# Reshaping a nanobody against a Mesorhizobium FluMu domain

The surface this nanobody covers is part helix and part loop. The helices offer a hydrophobic patch bordered by charged side chains, while the loop exposes its backbone to hydrogen bonding. The target is the Mu-like prophage FluMu N-terminal domain-containing protein from Mesorhizobium, or possibly one domain of it.

Target sequence: MSAMKAVSVLISVRVAQEGNVHGREIIKGTDDEIPEEMFESLAKAGYVEAIASGKKGKKTKPSADEAREAMIADLGALSDDELAGIIKAEKITVDAADSRDAVLGKIADARIAAQA

Starting nanobody: QVQLVESGGGLVQAGGSLRLSCAVSGRTSTAYIIGWFRQAPGKEREFVAGIRDVDDRTYVADSAKGRFTISRDNAKNSVYLQMDSLKPEDTALYYCAARSLFSGSSASDPSRYDYWGQGTQVTVSS

Modelled complex:
Amino acid sequence: MSAMKAVSVLISVRVAQEGNVHGREIIKGTDDEIPEEMFESLAKAGYVEAIASGKKGKKTKPSADEAREAMIADLGALSDDELAGIIKAEKITVDAADSRDAVLGKIADARIAAQA
Amino acid sequence: QVQLVESGGGLVQAGGSLRLSCAVSGRTSTAYIIGWFRQAPGKEREFVAGIRDVDDRTYVADSAKGRFTISRDNAKNSVYLQMDSLKPEDTALYYCAARSLFSGSSASDPSRYDYWGQGTQVTVSS
């Protein structure tokens, strides 16, 4: 089983994938993981570069704050009727004085707490 | 597009009871608070009680607590205000109104209610 290395993809390229004779494409401008044994050749060719500790690409695992903001953005795209349905189904505590944005935050916080 | 029609007003003796009804039509979602307001001659419109359409959570003004009960019958698309222990100072024109759940202000704030009924008169004799 190959160890995986986190990389930033500089040029889209097809890389080997265990169990897939065609491999898979990794996309320019994203972060991905490749087998460590492939890293030096792809990096020498300019297709990837290592993700240094403390540096993060746009597609790395988000922080807790970024994950919460992503949840809120997804909820914000819903209609008011859809949000009301979530409030009822998930038993979210909201007040009449809560703005729409405050309600989105409360739903996200409740979902995060349910994961813990 | 939400329409509200009040009924059930009338003349009642002090200490008596009355039930107001609000028929709600034109609604396509449950993202509303339905509220009752009242206005006596020479006074400002006053919040009495409200109910959240989605989950029946209620809001009751201090002046009405213990005497008035708000409820909803989803099958009849109606909201009710049960008024008990009525006093002459309860005499007013009673309005049903609807606001968005997400208006961002107190349930008692009439400026956040976009839809209003025509009102039903309640007169409590001494």
């Amino acid at each position: 089983m190959s160890a995986m290395k986190a990389v930033s993809v500089l040029i889209s390229v097809r890389v080997a994938q265990e169990g897939n004779v065609h491999g898979r494409e990794i996309i320019k401008g994203t972060d991905d993981e490749i087998p460590e044994e492939m890293f030096e050749s792809l990096a020498k060719a300019g297709y990837v570069e290592a993700i240094a500790s403390g540096k993060k690409g746009k597609k790395t695992k988000p922080s807790a704050d970024e994950a919460r903001e992503a949840m809120i953005a997804d909820l914000g795209a819903l209609s008011d009727d859809e949000l009301a349905g979530i409030i009822k189904a998930e038993k979210i505590t909201v007040d009449a004085a809560d703005s729409r944005d405050a309600v989105l935050g409360k739903i996200a916080d409740a979902r995060i707490a349910a994961q813990a | 597009q939400v329409q509200l029609v009040e009924s059930g007003g009338g003349l009642v003796q002090a200490g008596g009871s009355l039930r107001l009804s609000c028929a709600v039509s034109g609604r396509t979602s449950t993202a509303y608070i339905i509220g009752w307001f009242r206005q006596a001659p020479g006074k400002e419109r006053e919040f009495v009680a409200g109910i959240r359409d989605v989950d029946d959570r209620t809001y009751v003004a201090d002046s009405a607590k213990g005497r008035f009960t708000i409820s909803r019958d989803n099958a009849k698309n109606s909201v009710y205000l049960q008024m008990d222990s009525l006093k002459p100072e309860d005499t007013a024109l009673y309005y049903c109104a609807a606001r968005s759940l997400f208006s961002g202000s107190s349930a008692s704030d009439p400026s956040r209610y976009d839809y209003w009924g025509q009102g039903t008169q309640v007169t409590v004799s001494s």

All structures and binding effects here are computed and would need experiments to confirm them.

In the starting model, the binder's CDR1 lies against target Asp80 and Asp81, and CDR2 spans target Ala84, Lys88 and the loop from Val94 to Ala96. In CDR3, Arg99 reaches that loop and Phe102 rests on the helices. Each mutant is built on, and compared with, the best sequence so far, called the working design. All changes are in the binder.

## Ala31→Leu/Val54→Asp

If Ala31→Leu/Val54→Asp is introduced, the prediction is weaker binding. Beforehand, Ala31 touches target Asp80, and Val54 lies against target Ala84 and Lys88. The mutant cannot be placed reliably. Putting a charge where valine makes nonpolar contact may be costly, but the bulkier leucine could also contribute.

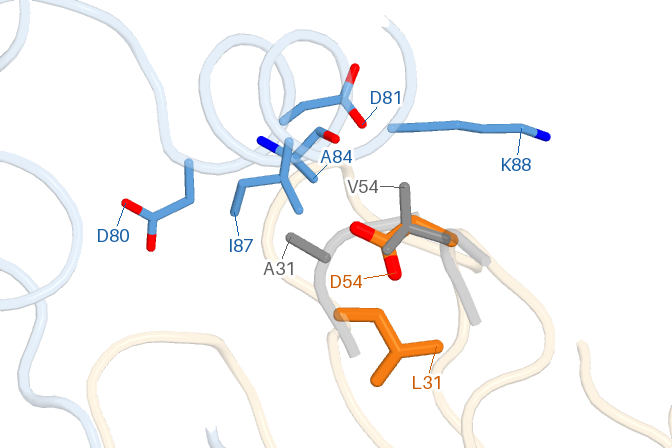
Val54→Asp and Ala31→Leu are laid onto the earlier pose near target Asp80, Ala84 and Lys88, with old side chains gray, new ones orange and target residues blue. Dashes in these pictures mark polar contacts in a single prediction; the text counts only contacts that most of the models share.

## Arg99→Tyr/Phe102→Met

When Arg99→Tyr/Phe102→Met enters the working design, predicted binding weakens. Arg99 normally hydrogen bonds to the backbone of target Ala96, and Phe102 nestles among target Asp80, Leu83, Ile87, Arg100 and Val103. No dependable pose emerges, though flexible methionine may fill this site less well than a flat ring.

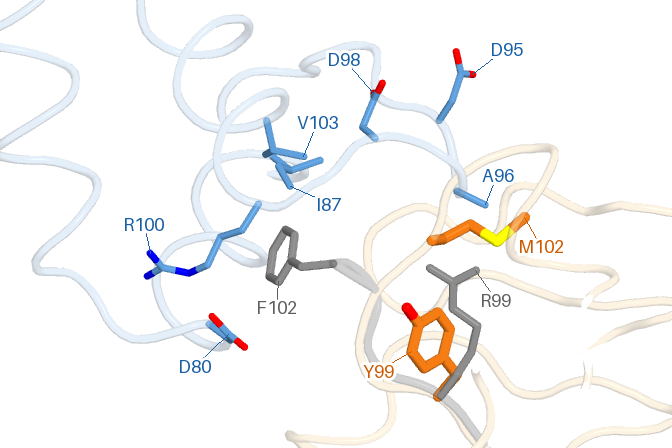
Phe102→Met and Arg99→Tyr are overlaid on the earlier pose beside target Ile87, Ala96 and Val103.

## Arg99→Val/Phe102→Val

With Arg99→Val/Phe102→Val, computed binding comes out weaker than for the working design. The new contacts are uncertain. Valine cannot reproduce arginine's side-chain hydrogen bonding and probably covers too little of the helical patch, so either change could be responsible.

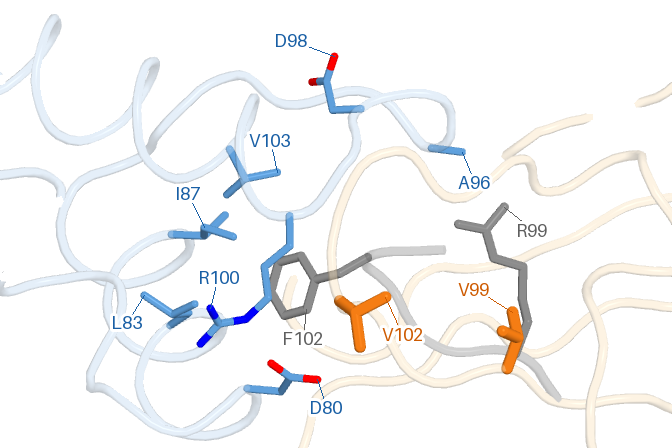
Phe102→Val and Arg99→Val are overlaid on the earlier pose near target Leu83, Ile87 and Ala96.

## Arg99→Lys/Gly104→Ser

If Arg99→Lys/Gly104→Ser is made, binding is expected to suffer. Gly104 only grazes the target from Ala96 to Ser99, and the mutant has no trustworthy placement. Lysine keeps the positive charge but may miss arginine's bond to target Ala96, while serine may restrict the shape of CDR3.

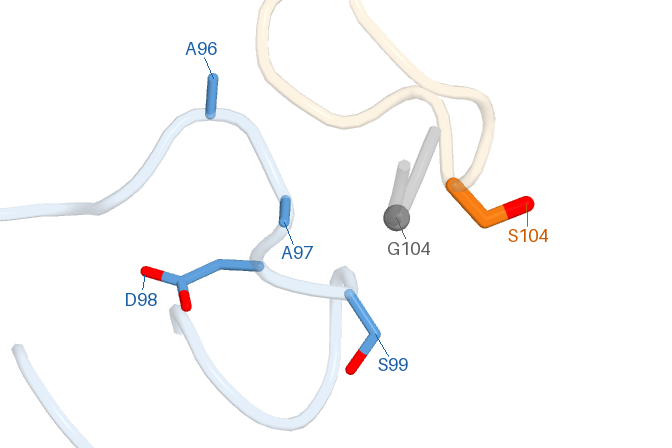
Gly104→Ser appears beside target Ala96, Ala97, Asp98 and Ser99.

## Ser29→Asn/Phe102→Asp

When Ser29→Asn/Phe102→Asp is introduced, modelled binding is weakened. Ser29 originally touches target Asp81, but where the replacements sit is unresolved. Aspartate at 102 would plausibly be ill suited to hydrophobic target Leu83, Ile87 and Val103, and to acidic Asp80.

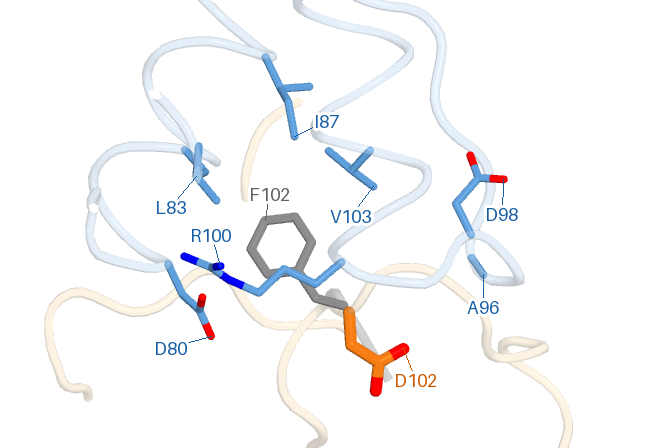
Phe102→Asp is laid onto the earlier pose among target Asp80, Leu83, Ile87 and Val103.

## Asp53→Trp/Ser100→Asn

With Asp53→Trp/Ser100→Asn, predicted binding comes out far stronger, and this mutant becomes the working design. Ser100 has no steady partner, whereas the longer Asn100 hydrogen bonds to target Asp80. Binder Asp55 also gains contact with target Lys88, and binder Ser105 forms a backbone-to-backbone hydrogen bond with target Ala97.

The asparagine offers a likely explanation. Position 53 makes no lasting target contact before or after, but an indirect contribution from tryptophan cannot be excluded.

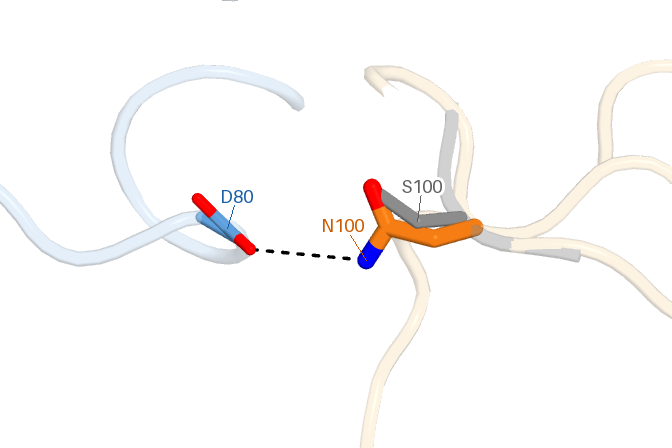
Ser100→Asn is shown with target Asp80.

## Arg57→Lys/Ser105→Gly

If Arg57→Lys/Ser105→Gly is introduced, the prediction is essentially no change, so the working design stays. Arg57 hydrogen bonds to the backbone of target Val94, which Lys57 merely brushes. Gly105 preserves the bond to target Ala97, an interaction that needs no side chain.

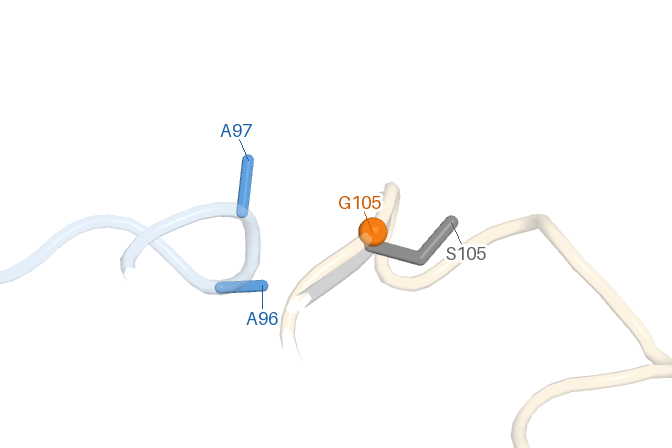
Ser105→Gly is shown beside target Ala96 and Ala97.

## Arg52→Gln/Ser105→Gly

When Arg52→Gln/Ser105→Gly is introduced, predicted binding improves, and both changes are carried forward. Neutral Gln52 keeps arginine's hydrogen bond to the backbone of target Val94, and Gly105 keeps the bond to target Ala97. Binder Arg27 gains a salt bridge to target Asp81, while binder Ile33 and Val54 settle against target Ala96 and Ile87, respectively. Contacts from binder Thr30 to target Asp81 and binder Asp55 to target Lys88 are lost.

The smaller glutamine may let the interface settle differently, although neither change is tested alone.

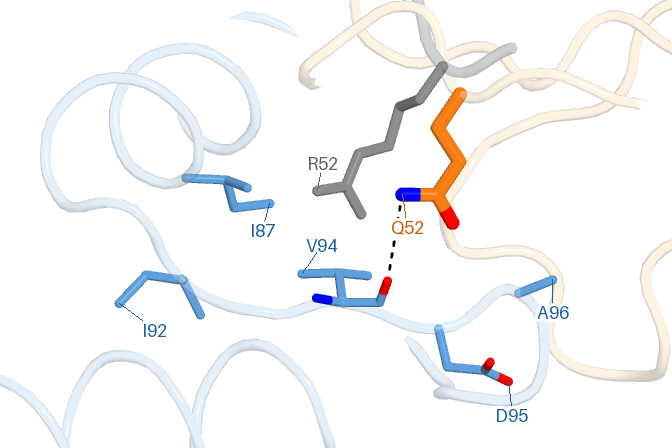
Arg52→Gln appears near target Ile87, Val94, Asp95 and Ala96.

## Arg99→Thr/Ser106→Thr

With Arg99→Thr/Ser106→Thr, computed binding is weaker than for the working design. Thr99 loses arginine's packing and hydrogen bond with target Ala96, and position 106 has no steady contact either way. Binder Gln52 and Arg112 pick up bonds to that alanine's backbone, apparently without making up the loss.

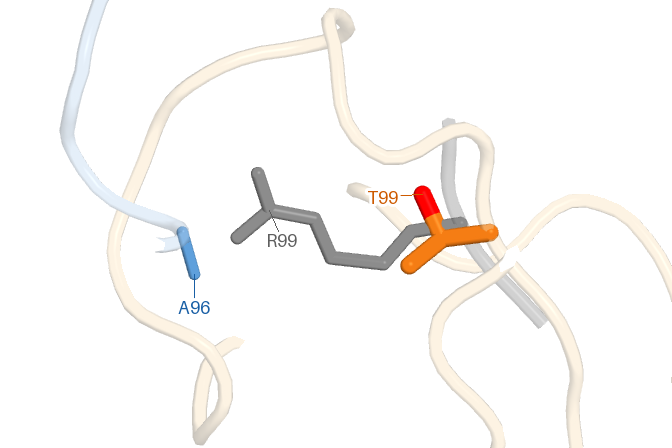
Arg99→Thr is shown with target Ala96.

## Val54→Ala/Gly105→Arg

If Val54→Ala/Gly105→Arg is made, a large loss of binding is predicted. Val54 fits against target Ala84, Ile87 and Lys88, a surface alanine scarcely reaches. Arg105 loses the backbone bond to target Ala97 and only skims the loop. One side chain seems too small and the other too large.

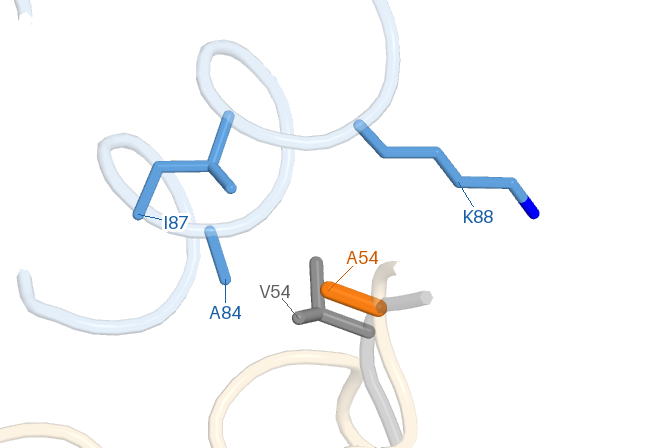
Val54→Ala faces target Ala84, Ile87 and Lys88.

## Ile33→Leu/Asn100→Tyr

When Ile33→Leu/Asn100→Tyr is introduced, modelled binding falls sharply. Leu33 retains little of isoleucine's contact with target Ala96. Tyr100 leans on target Asp80 instead of hydrogen bonding to it, and bonds to Asp81. Binder Ala31 and Val54 lose contact with target Asp80 and Ala84, respectively, suggesting that the large ring may displace neighbouring loops.

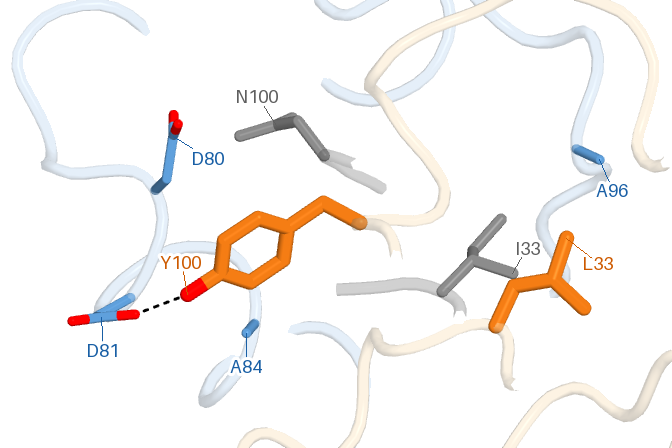
Asn100→Tyr and Ile33→Leu appear with target Asp80, Asp81, Ala84 and Ala96.

## Gln52→Ser/Arg57→Lys

With Gln52→Ser/Arg57→Lys, predicted binding comes out weaker. Both positions lose their hydrogen bonds to the backbone of target Val94, although Lys57 keeps a salt bridge to target Asp95. The bridge from binder Arg27 to target Asp81 also disappears. Since Lys57 is tolerated in an earlier mutant, serine's short reach, or the combined loss, is the likelier cause.

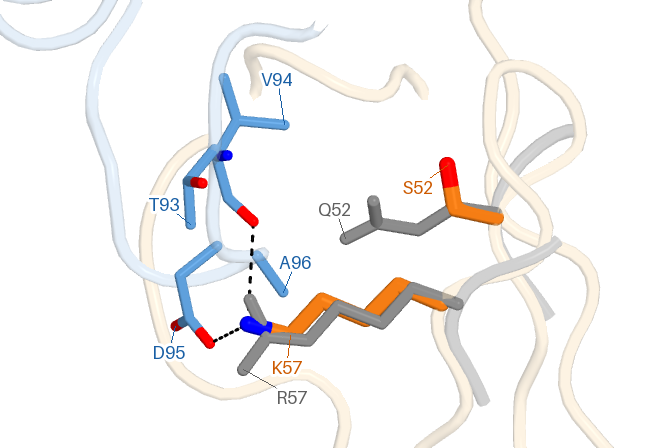
Arg57→Lys and Gln52→Ser lie beside target Val94, Asp95 and Ala96.

## Ile33→Arg/Phe102→Trp

If Ile33→Arg/Phe102→Trp is introduced, the computed verdict is severe impairment. The mutant finds no convincing pose. Arginine brings a charge where Ile33 meets target Ala96, and tryptophan may be too large for phenylalanine's site, but their effects cannot be separated.

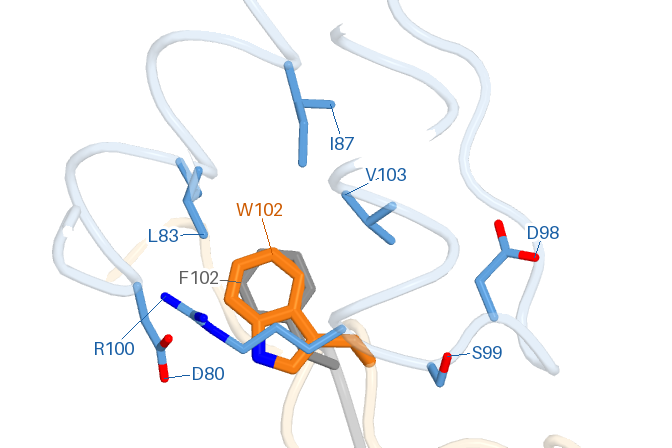
Phe102→Trp is shown among target Leu83, Ile87, Arg100 and Val103.

## Gln52→Tyr/Tyr59→Lys

When Gln52→Tyr/Tyr59→Lys enters the working design, binding is predicted to weaken. Tyr52 trades the backbone bond to target Val94 for one to Ala96 and lies against Asp95 and Ala96. Lys59 gives up tyrosine's packing and hydrogen bond with target Ala96. Binder Arg57 loses its hold on target Asp95, as does binder Val54 on target Ala84, so the new contacts seem to cost more than they supply.

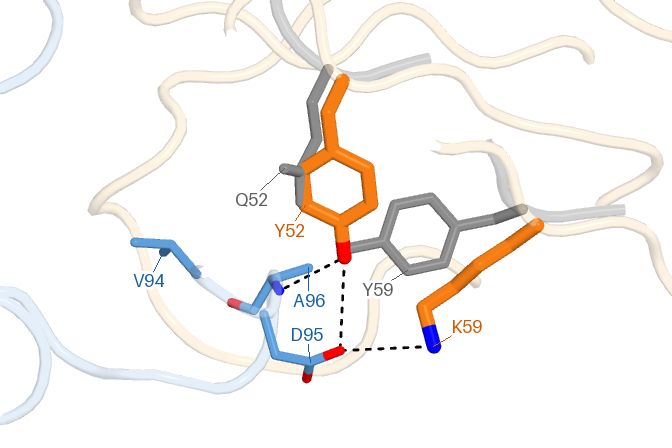
Gln52→Tyr and Tyr59→Lys appear beside target Val94, Asp95 and Ala96.

## Leu101→Asp/Phe102→Val

With Leu101→Asp/Phe102→Val, modelled binding comes out far weaker. Leu101 normally rests on target Val94 while Phe102 covers the helical patch. The mutant's placement is unreliable, but charging one hydrophobic position and shrinking the next probably removes much of CDR3's nonpolar contact.

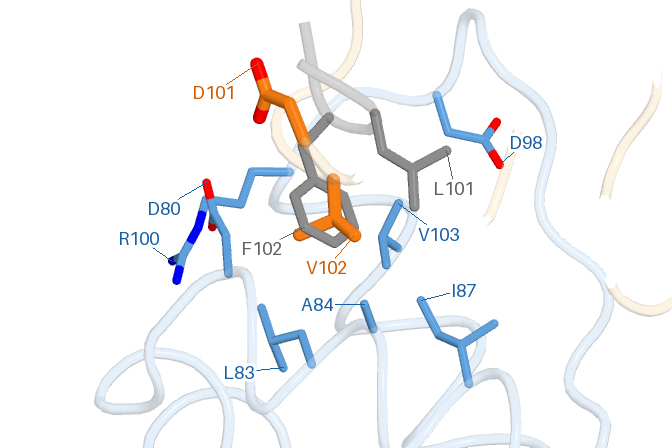
Phe102→Val and Leu101→Asp are shown near target Leu83, Ala84, Ile87 and Val103.

## Thr30→Ile/Ala31→Lys

If Thr30→Ile/Ala31→Lys is introduced, the prediction is improved binding, and both changes join the working design. Thr30 only grazes target Asp81 and Ala84, whereas Ile30 packs against Ala84 and Lys88. Lys31 keeps alanine's contact with target Asp80 and adds a salt bridge to Asp81.

Binder Arg27 loses its own bridge to that aspartate, binder Val54 leaves target Ala84, and framework Arg72 approaches the like charge of target Lys88. The added packing and charge pairing appear to outweigh these costs.

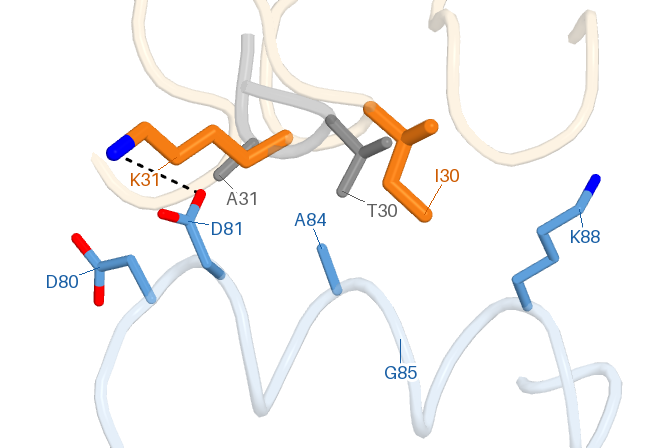
Ala31→Lys and Thr30→Ile face target Asp80, Asp81, Ala84 and Lys88.

## Asn100→Arg/Ala107→Thr

When Asn100→Arg/Ala107→Thr is introduced, predicted binding is greatly weakened. The binder's new arginine replaces the hydrogen bond to target Asp80 with a salt bridge, Thr107 makes fuller contact with target Ala96, and binder Arg72 no longer sits close to target Lys88. These contacts look favorable and do not explain the result.

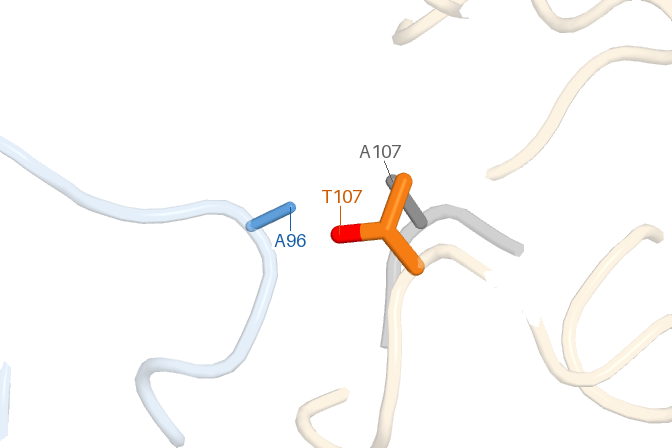
Ala107→Thr is shown with target Ala96.

## The resulting design

The best design carries Thr30→Ile/Ala31→Lys/Arg52→Gln/Asp53→Trp/Ser100→Asn/Ser105→Gly. It is predicted to bind far better than the starting nanobody, with a confidently modelled interface.

Final sequence: QVQLVESGGGLVQAGGSLRLSCAVSGRTSIKYIIGWFRQAPGKEREFVAGIQWVDDRTYVADSAKGRFTISRDNAKNSVYLQMDSLKPEDTALYYCAARNLFSGGSASDPSRYDYWGQGTQVTVSS

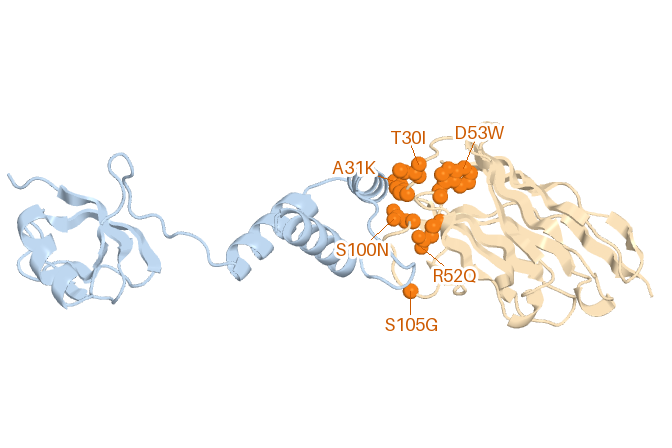
The whole final complex shows the target in pale blue and the binder in pale orange, with side chains that differ from the start as orange spheres.

## What this target wants

On the helices, the predictions favor well-fitted hydrophobic binder residues: Phe102 against target Leu83, Ile87 and Val103, with Ile30 and Val54 near target Lys88. At the acidic edge, they favor binder Lys31 pairing with target Asp81 and binder Asn100 hydrogen bonding to target Asp80.

Along the target loop from Val94 to Ala97, they favor side chains that can reach and hydrogen bond to the backbone, namely binder Gln52, Arg57, Tyr59 and Arg99. Binder Ile33 and Leu101 add nonpolar contact, and a small residue at 105 preserves the backbone pairing.

Because the changes come in pairs, individual blame remains tentative. Still, every mutant replacing binder Arg99 or Phe102 fares worse. The predictions also argue against charges at binder positions 33, 54 and 101, bulky residues at 100 and 105, and very short side chains at 52 and 54.